How can a small helical protein fit a surface that mixes oily side chains with charged ones and exposed backbone? That is the problem posed by this site on a nitroreductase family deazaflavin-dependent oxidoreductase from Streptomycetaceae. Covering nonpolar groups is generally favorable, while polar groups taken out of water need new partners.

Target sequence: MSERLQRNQLVIDEFRSAGGVVGGDFAGTPLLLLTTTGARTGEQHTMPLLYLKDGERLVVFGANGGREHHPGWYHNLLADPSALVEIGKGSFKVTAAATEGEERARLWAQQLPLTPYFADFATRAGSRIIPVVVLTRSDV

Starting binder, a 67-residue minibinder: SDDDFDPGEDPLVAARRRLRRIARENGRDAAEPMRRLRDRVPDRLDDDEWELFVLAFLSAARQLQRQ

A model of the two together, with the target as the first chain:
Amino acid sequence: MSERLQRNQLVIDEFRSAGGVVGGDFAGTPLLLLTTTGARTGEQHTMPLLYLKDGERLVVFGANGGREHHPGWYHNLLADPSALVEIGKGSFKVTAAATEGEERARLWAQQLPLTPYFADFATRAGSRIIPVVVLTRSDV
Amino acid sequence: SDDDFDPGEDPLVAARRRLRRIARENGRDAAEPMRRLRDRVPDRLDDDEWELFVLAFLSAARQLQRQ
């Protein structure tokens, strides 16, 4: 396995070893690890993501920096909505569901002041609607 | 700066280094240069590298809000 195949592995390793805290360029950013099943490969794929807490639910955003295509982890969730979340020192299974209508609008409006660049991302995404995905614990 | 990406340097490391420089050098005026960097990041970043860069981008923006 080449070192480039594990580009996010250093962040993942720090997250896990430090109880969910990643310093440096990511300091002060609320992160979780999302592990999805690859839609094309069937292999697990782990990605650190910014999240919003909405009561007991966790929310992630497929902003993809304003690119006109969805991030890979979102495509994975469309194919298989079962995923694993690591947050803090905890780990649990979730079921993912993209939000629509008033629920999406509320969650977007809640996050936007915390990450104002999301407005720029939405403009740059063109006709792509940035998915706002709720992760609900499913193993309780 | 015209030295954003050294030959042979890991492109994600180079992009994040340039991001930190822009934030430091521009303070509250960093928004536009940060957007320009994001738009110029070479096609050398794969999807995972891009998401990591975007996380660093958002973190830098949050720190600027505190100034």
């Amino acid at each position: 396995m080449s070192e480039r195949l594990q580009r996010n592995q250093l962040v993942i390793d720090e997250f896990r070893s430090a109880g969910g805290v990643v310093g440096g360029d990511f300091a002060g950013t609320p992160l979780l690890l999302l592990t999805t099943t690859g839609a094309r490969t069937g292999e697990q794929h782990t990605m650190p993501l910014l999240y919003l807490k909405d009561g007991e639910r966790l929310v992630v955003f497929g902003a993809n920096g304003g690119r006109e295509h969805h991030p890979g982890w979102y495509h994975n969730l469309l194919a298989d909505p079962s995923a694993l979340v690591e947050i803090g020192k905890g780990s649990f299974k979730v079921t993912a569901a993209a939000t629509e209508g008033e629920e999406r609008a509320r969650l977007w409006a809640q996050q936007l002041p915390l990450t104002p660049y999301f407005a720029d991302f939405a403009t740059r995404a063109g006709s792509r609607i940035i998915p706002v995905v709720v992760l609900t614990r499913s193993d309780v | 700066s015209d030295d954003d990406f050294d030959p042979g340097e890991d492109p994600l490391v180079a992009a994040r280094r340039r991001l930190r420089r822009i934030a430091r050098e521009n303070g509250r005026d960093a928004a536009e240069p940060m957007r320009r960097l994001r738009d110029r990041v070479p096609d050398r970043l794969d999807d995972d590298e891009w998401e990591l860069f975007v996380l660093a981008f958002l973190s830098a923006a949050r720190q600027l809000q505190r100034q």

All structures and outcomes here come from computer prediction, with no binding measured. The binder's third helix lies across the site, with further contacts from helices 1 and 2. Each trial applies its edits to the running best, initially the starting design.

## Trial 1: positions 12 and 63

What happens with L12A+Q63R, which shortens a side chain in helix 1 and adds a charge to helix 3?

Result: The modelled interface deteriorates sharply. Beforehand, binder L12 has no stable target contact and Q63 only grazes target A27. The variant cannot be placed reliably, and such light contacts do not explain why.

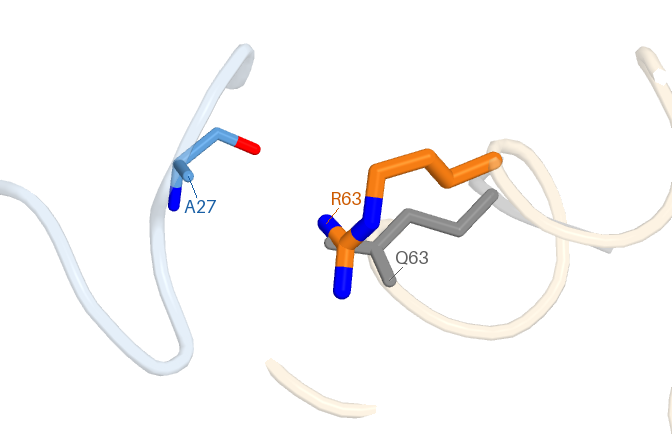
Q63R near target A27, with the variant overlaid on the earlier pose, the old side chain gray, the new one orange and target residues blue. Throughout, dashed lines are the polar contacts of just the one model drawn; the description keeps to bonds found in a majority of the models.

## Trial 2: positions 16 and 58

How does R16E+L58I, a charge reversal plus a change in branching, fare?

Result: It is predicted to weaken binding greatly, leaving no dependable pose. Binder R16 starts in a salt bridge with target D25, which glutamate could repel. Binder L58 nestles against target T115, F118 and F121, where isoleucine may fit differently. Either edit could be responsible.

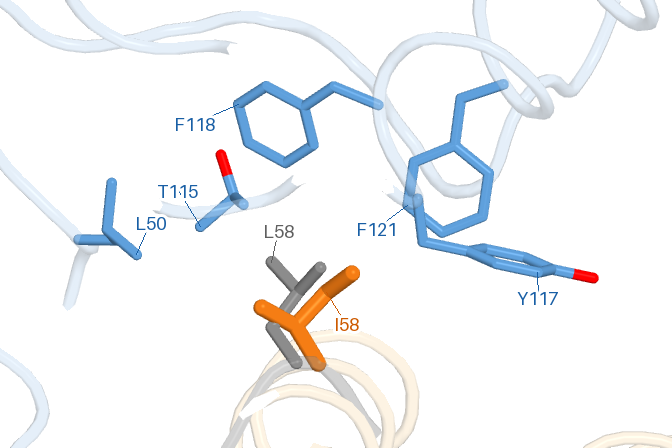
L58I among target L50, T115, Y117, F118 and F121.

## Trial 3: positions 34 and 51

What follows from M34F+E51I, an aromatic ring in helix 2 and a nonpolar replacement for an acid in helix 3?

Result: A large drop in affinity is expected, and the binder's placement becomes uncertain. Its M34 only brushes target Y117, whereas E51 lies against target M47 and hydrogen-bonds to W73. Isoleucine cannot make that bond, though the added ring may also contribute.

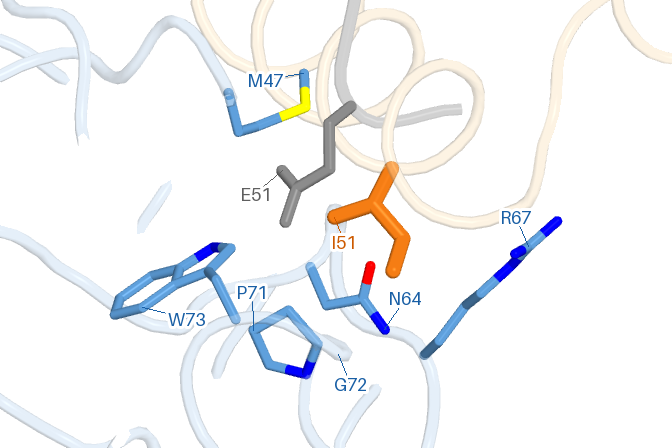
E51I, overlaid on the earlier pose, near target M47, N64, P71 and W73.

## Trial 4: positions 16 and 55

What do the shorter side chains of R16H+L55V do?

Result: They are predicted to be highly damaging. Binder H16 hydrogen-bonds to target D25 in place of arginine's salt bridge and packing. Binder L55 spans target F26, L31, P48 and L50, but valine retains only F26, suggesting an underfilled hydrophobic pocket. The salt bridge from binder D10 to target R7 also disappears.

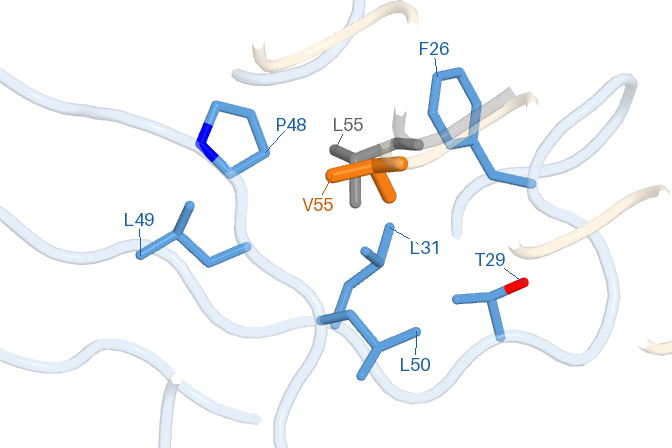
L55V beside target F26, L31, P48 and L50.

## Trial 5: positions 16 and 45

How does the binder respond to R16K+L45I, which keeps the chemical class of both residues?

Result: This pair is predicted to diminish binding severely, with no credible pose emerging. Lysine could in principle still pair with target D25, and the binder's loop residue L45 merely skims target R67 to begin with. The contacts offer no clear explanation.

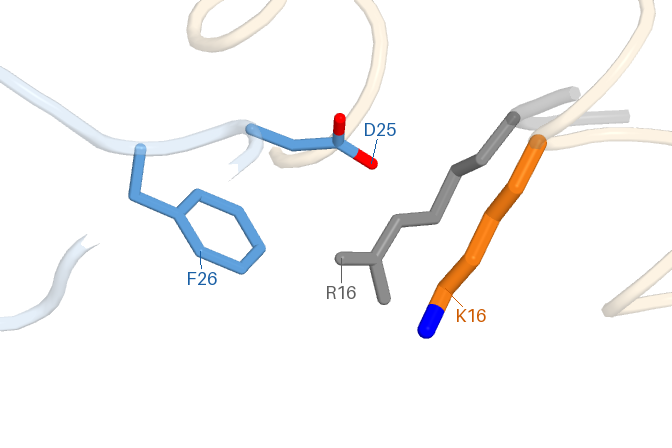
R16K, overlaid on the earlier pose, next to target D25 and F26.

## Trial 6: positions 35 and 51

What comes of R35E+E51L, which adds an acid to helix 2 and removes one from helix 3?

Result: The modelled interface deteriorates badly, and the binder has no reliable position. Its R35 originally rests on target Y117 and D120, so glutamate may put like charges together. Leucine at 51 cannot hydrogen-bond to target W73. The two effects cannot be separated.

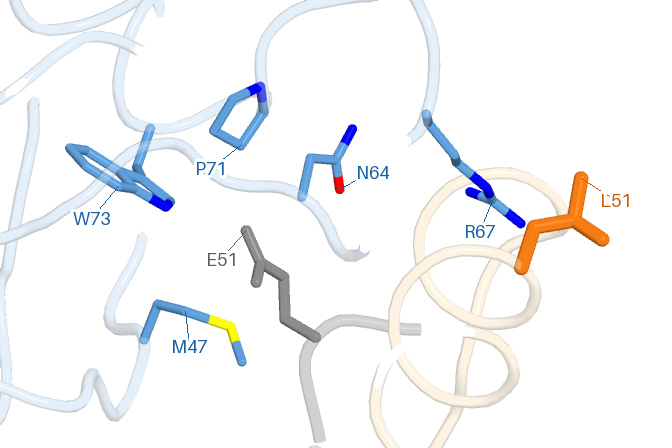
E51L, overlaid on the earlier pose, near target M47, N64, P71 and W73.

## Trial 7: positions 16 and 62

What if two arginines become nonpolar, in R16F+R62M?

Result: The edits are predicted to strengthen binding. Binder F16 still lies against target D25 and F26, without the salt bridge, which is evidently dispensable in this combination. Binder M62 trades arginine's hydrogen bond to the target G28 backbone for packing against T29, L50 and T115. Covering nonpolar surface plausibly outweighs the lost polar contacts, though neither edit can claim the gain alone. This becomes the running best.

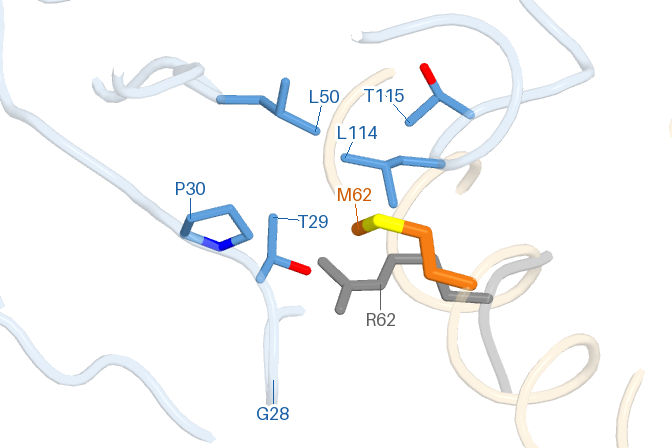
R62M near target G28, T29, L50 and T115.

## Trial 8: positions 45 and 58

How does L45R+L58Q, replacing two leucines with polar residues, turn out?

Result: It is expected to reduce affinity. Binder Q58 hydrogen-bonds to target Y117 and the L114 backbone but gives up leucine's contacts with F118 and F121, and the pose shifts. Position 45 stays at the fringe. The new bonds probably fail to repay the lost hydrophobic packing.

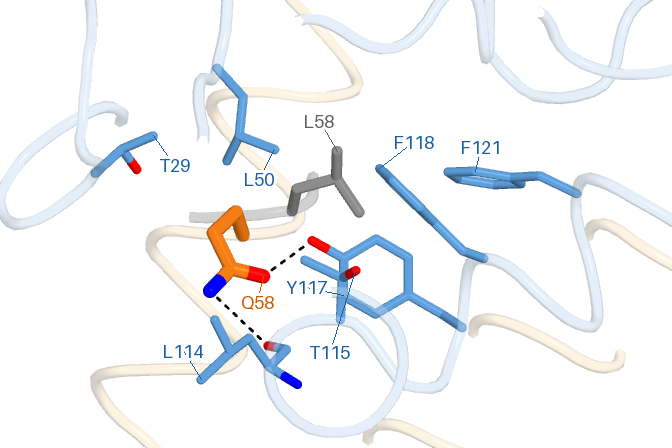
L58Q among target L114, T115, Y117, F118 and F121.

## Trial 9: positions 38 and 63

What happens when R38L+Q63R removes an arginine from helix 2 and adds one to helix 3?

Result: The modelled interface improves. Binder R38 forms a salt bridge with target D120 but sits close to the positive R124. Leucine sheds both interactions and keeps the packing on F121 and R124, which may relieve repulsion. Binder R63 retains glutamine's hydrogen bond to the target A27 backbone and adds one to the D25 backbone, while binder S59 lets go of those residues. Both edits join the running best. Q63R also appears in trial 1, so its company seems to matter.

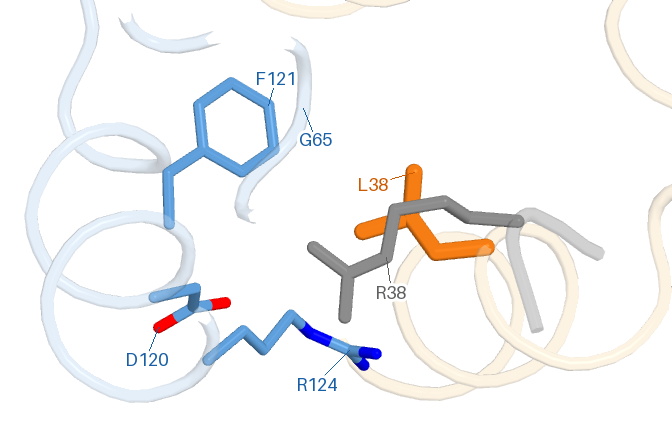
R38L beside target D120, F121 and R124.

## Trial 10: positions 12 and 42

What does L12A+P42R do by trimming helix 1 and replacing a loop proline?

Result: It is predicted to be tolerated, with no clear gain. Binder L12 now leans on target R7, which alanine hardly reaches. Position 42 gains a backbone hydrogen bond to target R67, and binder D47 a salt bridge to it, but binder R35 and M62 lose contacts. These shifts may cancel, and the running best stays.

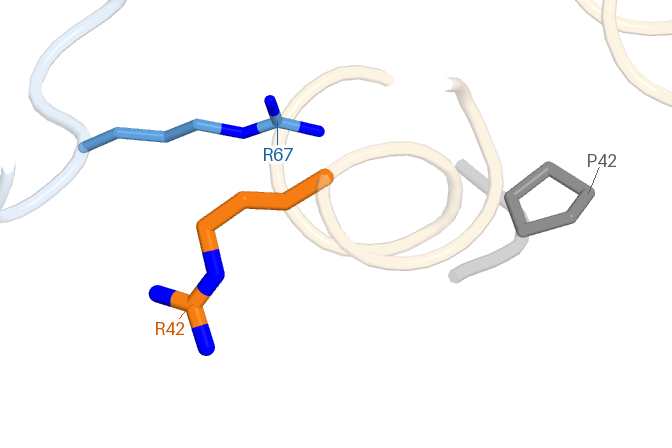
P42R near target R67, with the old binder overlaid on the new pose.

## Trial 11: positions 34 and 51

What is the effect of M34I+E51S, a branched residue paired with a small polar one?

Result: The pair is predicted to weaken binding. Binder M34 now rests on target Y117, a contact that fades with isoleucine. Serine at 51 loses glutamate's packing on target M47 and P71 and its hydrogen bond to W73. Both replacements seem to lack reach.

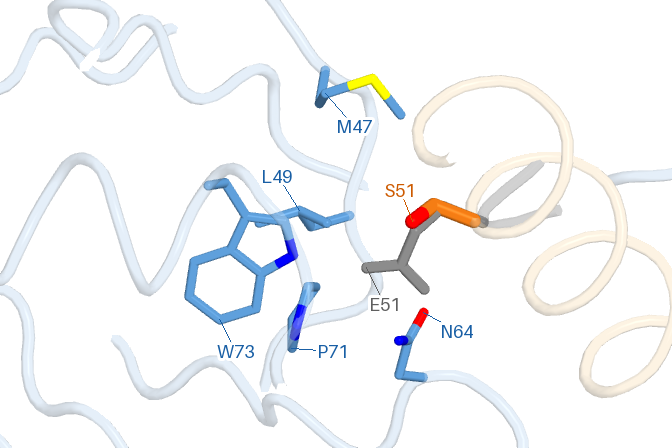
E51S near target M47, N64, P71 and W73.

## Trial 12: positions 51 and 57

What follows when E51D+F57V shrinks two side chains on helix 3?

Result: Predicted binding is essentially unchanged, so the running best stands. Binder D51 loses the hydrogen bond to target W73, and V57 gives up phenylalanine's packing on Y117 and F121. Binder A31 and R35 pick up contacts with target Y117, perhaps compensating. The W73 bond is therefore not essential here. Retaining an acid at 51 may matter more, although no edit there is tested alone.

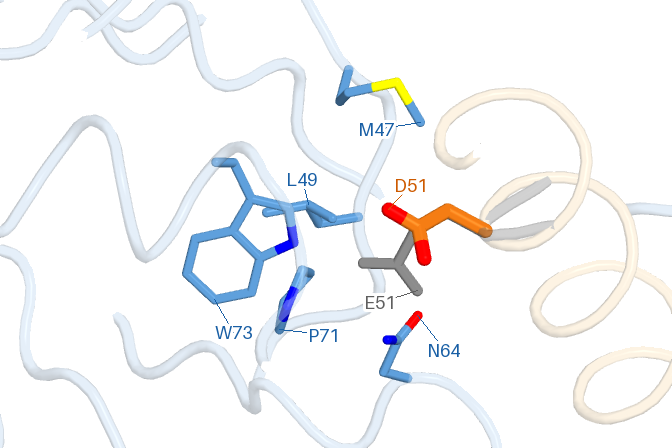
E51D near target M47, N64, P71 and W73.

## Trial 13: positions 54 and 58

How do the larger side chains of V54I+L58F fare?

Result: They are predicted to diminish binding. Binder I54 meets target G65 and F121 just as valine does. Binder F58 keeps leucine's partners and adds target L50, while binder M62 loses T115. Crowding is possible, but the contacts do not settle the cause.

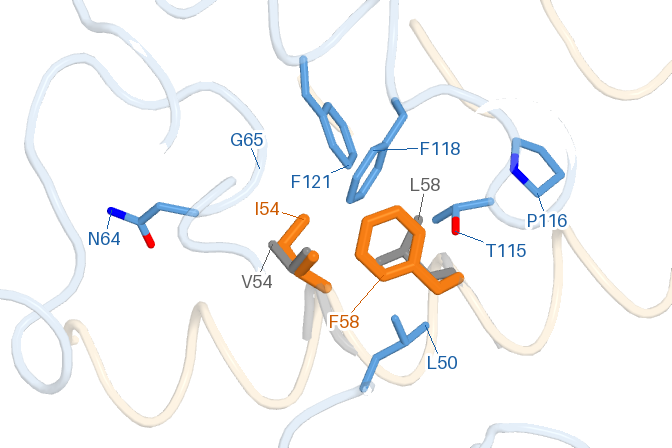
V54I+L58F near target L50, G65, T115, F118 and F121.

## Trial 14: positions 20 and 35

What happens when R20G+R35D replaces an arginine in each of the first two helices?

Result: Affinity is expected to fall steeply. Binder R20 loses its salt bridge to target D25, and position 35 loses both its salt bridge to D120 and a backbone hydrogen bond to R124. Charge pairing probably helps on these flanks, although glycine may also destabilize helix 1.

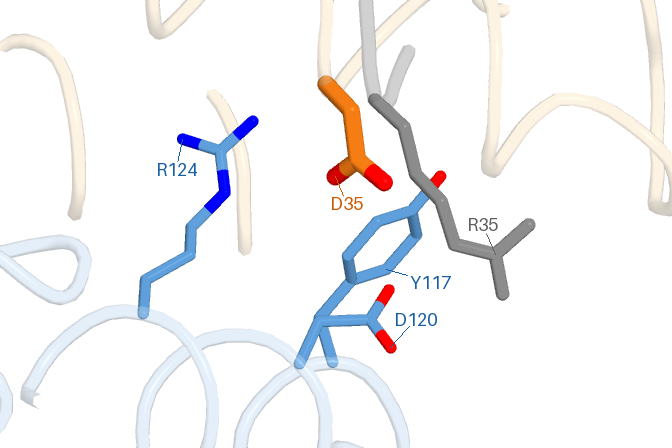
R35D beside target Y117, D120 and R124.

## Trial 15: positions 52 and 62

What does L52A+M62R, which restores one starting residue, do to the running best?

Result: It is predicted to be very damaging. Binder L52 sits against target R7, N8, V11 and F26, whereas alanine only grazes N8 and F26. Binder R62 loses methionine's packing on target T115 without regaining its original hydrogen bond. Poorer filling at both positions is a likely cause.

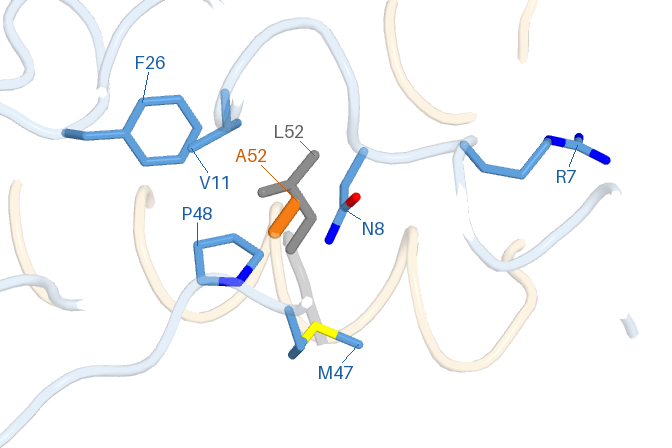
L52A among target R7, N8, V11 and F26.

## Trial 16: positions 47 and 62

How does D47Y+M62A, enlarging one side chain and trimming another, turn out?

Result: The modelled interface deteriorates greatly. Binder D47 lightly touches target R67 and H69, and M62 rests on T115, but neither replacement holds any lasting contact. Tyrosine's ring apparently finds no partner, and alanine is probably too short.

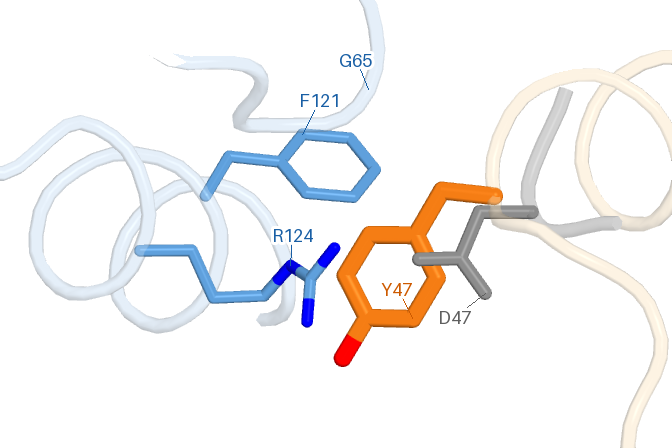
D47Y with target G65, F121 and R124, with the old binder overlaid on the new pose.

## What this target wants

The best design overall comes from trial 9. It carries R16F+R38L+R62M+Q63R and is predicted to bind better than the start, with a confidently modelled interface.

Final sequence: SDDDFDPGEDPLVAAFRRLRRIARENGRDAAEPMRRLLDRVPDRLDDDEWELFVLAFLSAAMRLQRQ

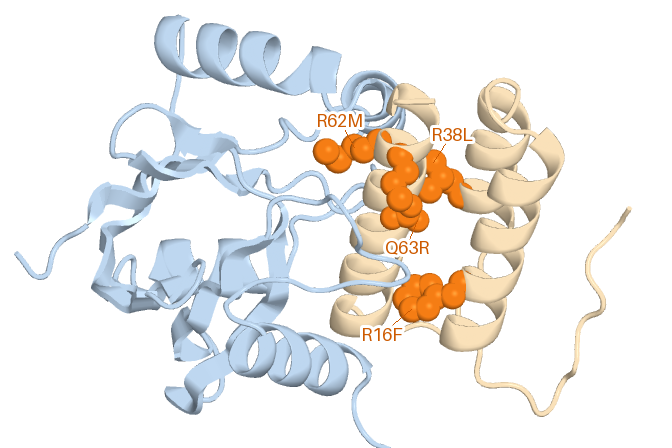
The whole final complex, with the target pale blue, the binder pale orange and side chains that differ from the start as orange spheres.

The predictions favor a leucine core on helix 3: binder L52 against target V11 and F26, L55 against F26, L31, P48 and L50, and L58 against T115, F118 and F121. Around it they favor nonpolar residues, with binder F16 on target F26, L38 on F121 and M62 on T115. Binder W50, never edited, lies along the target loop at N64, G65 and R67.

Toward the edges, they favor binder arginines at 20 and 35 for target D25 and D120, another at 63 for the backbone of D25 and A27, and an acid at 51 near W73.

The changes to avoid are shortening binder 52, 55 or 62, replacing L58, removing the acid at 51 and placing an acid at 35. Since all edits come in pairs, these are inferred preferences, but together they favor a snug nonpolar center bordered by matched charges.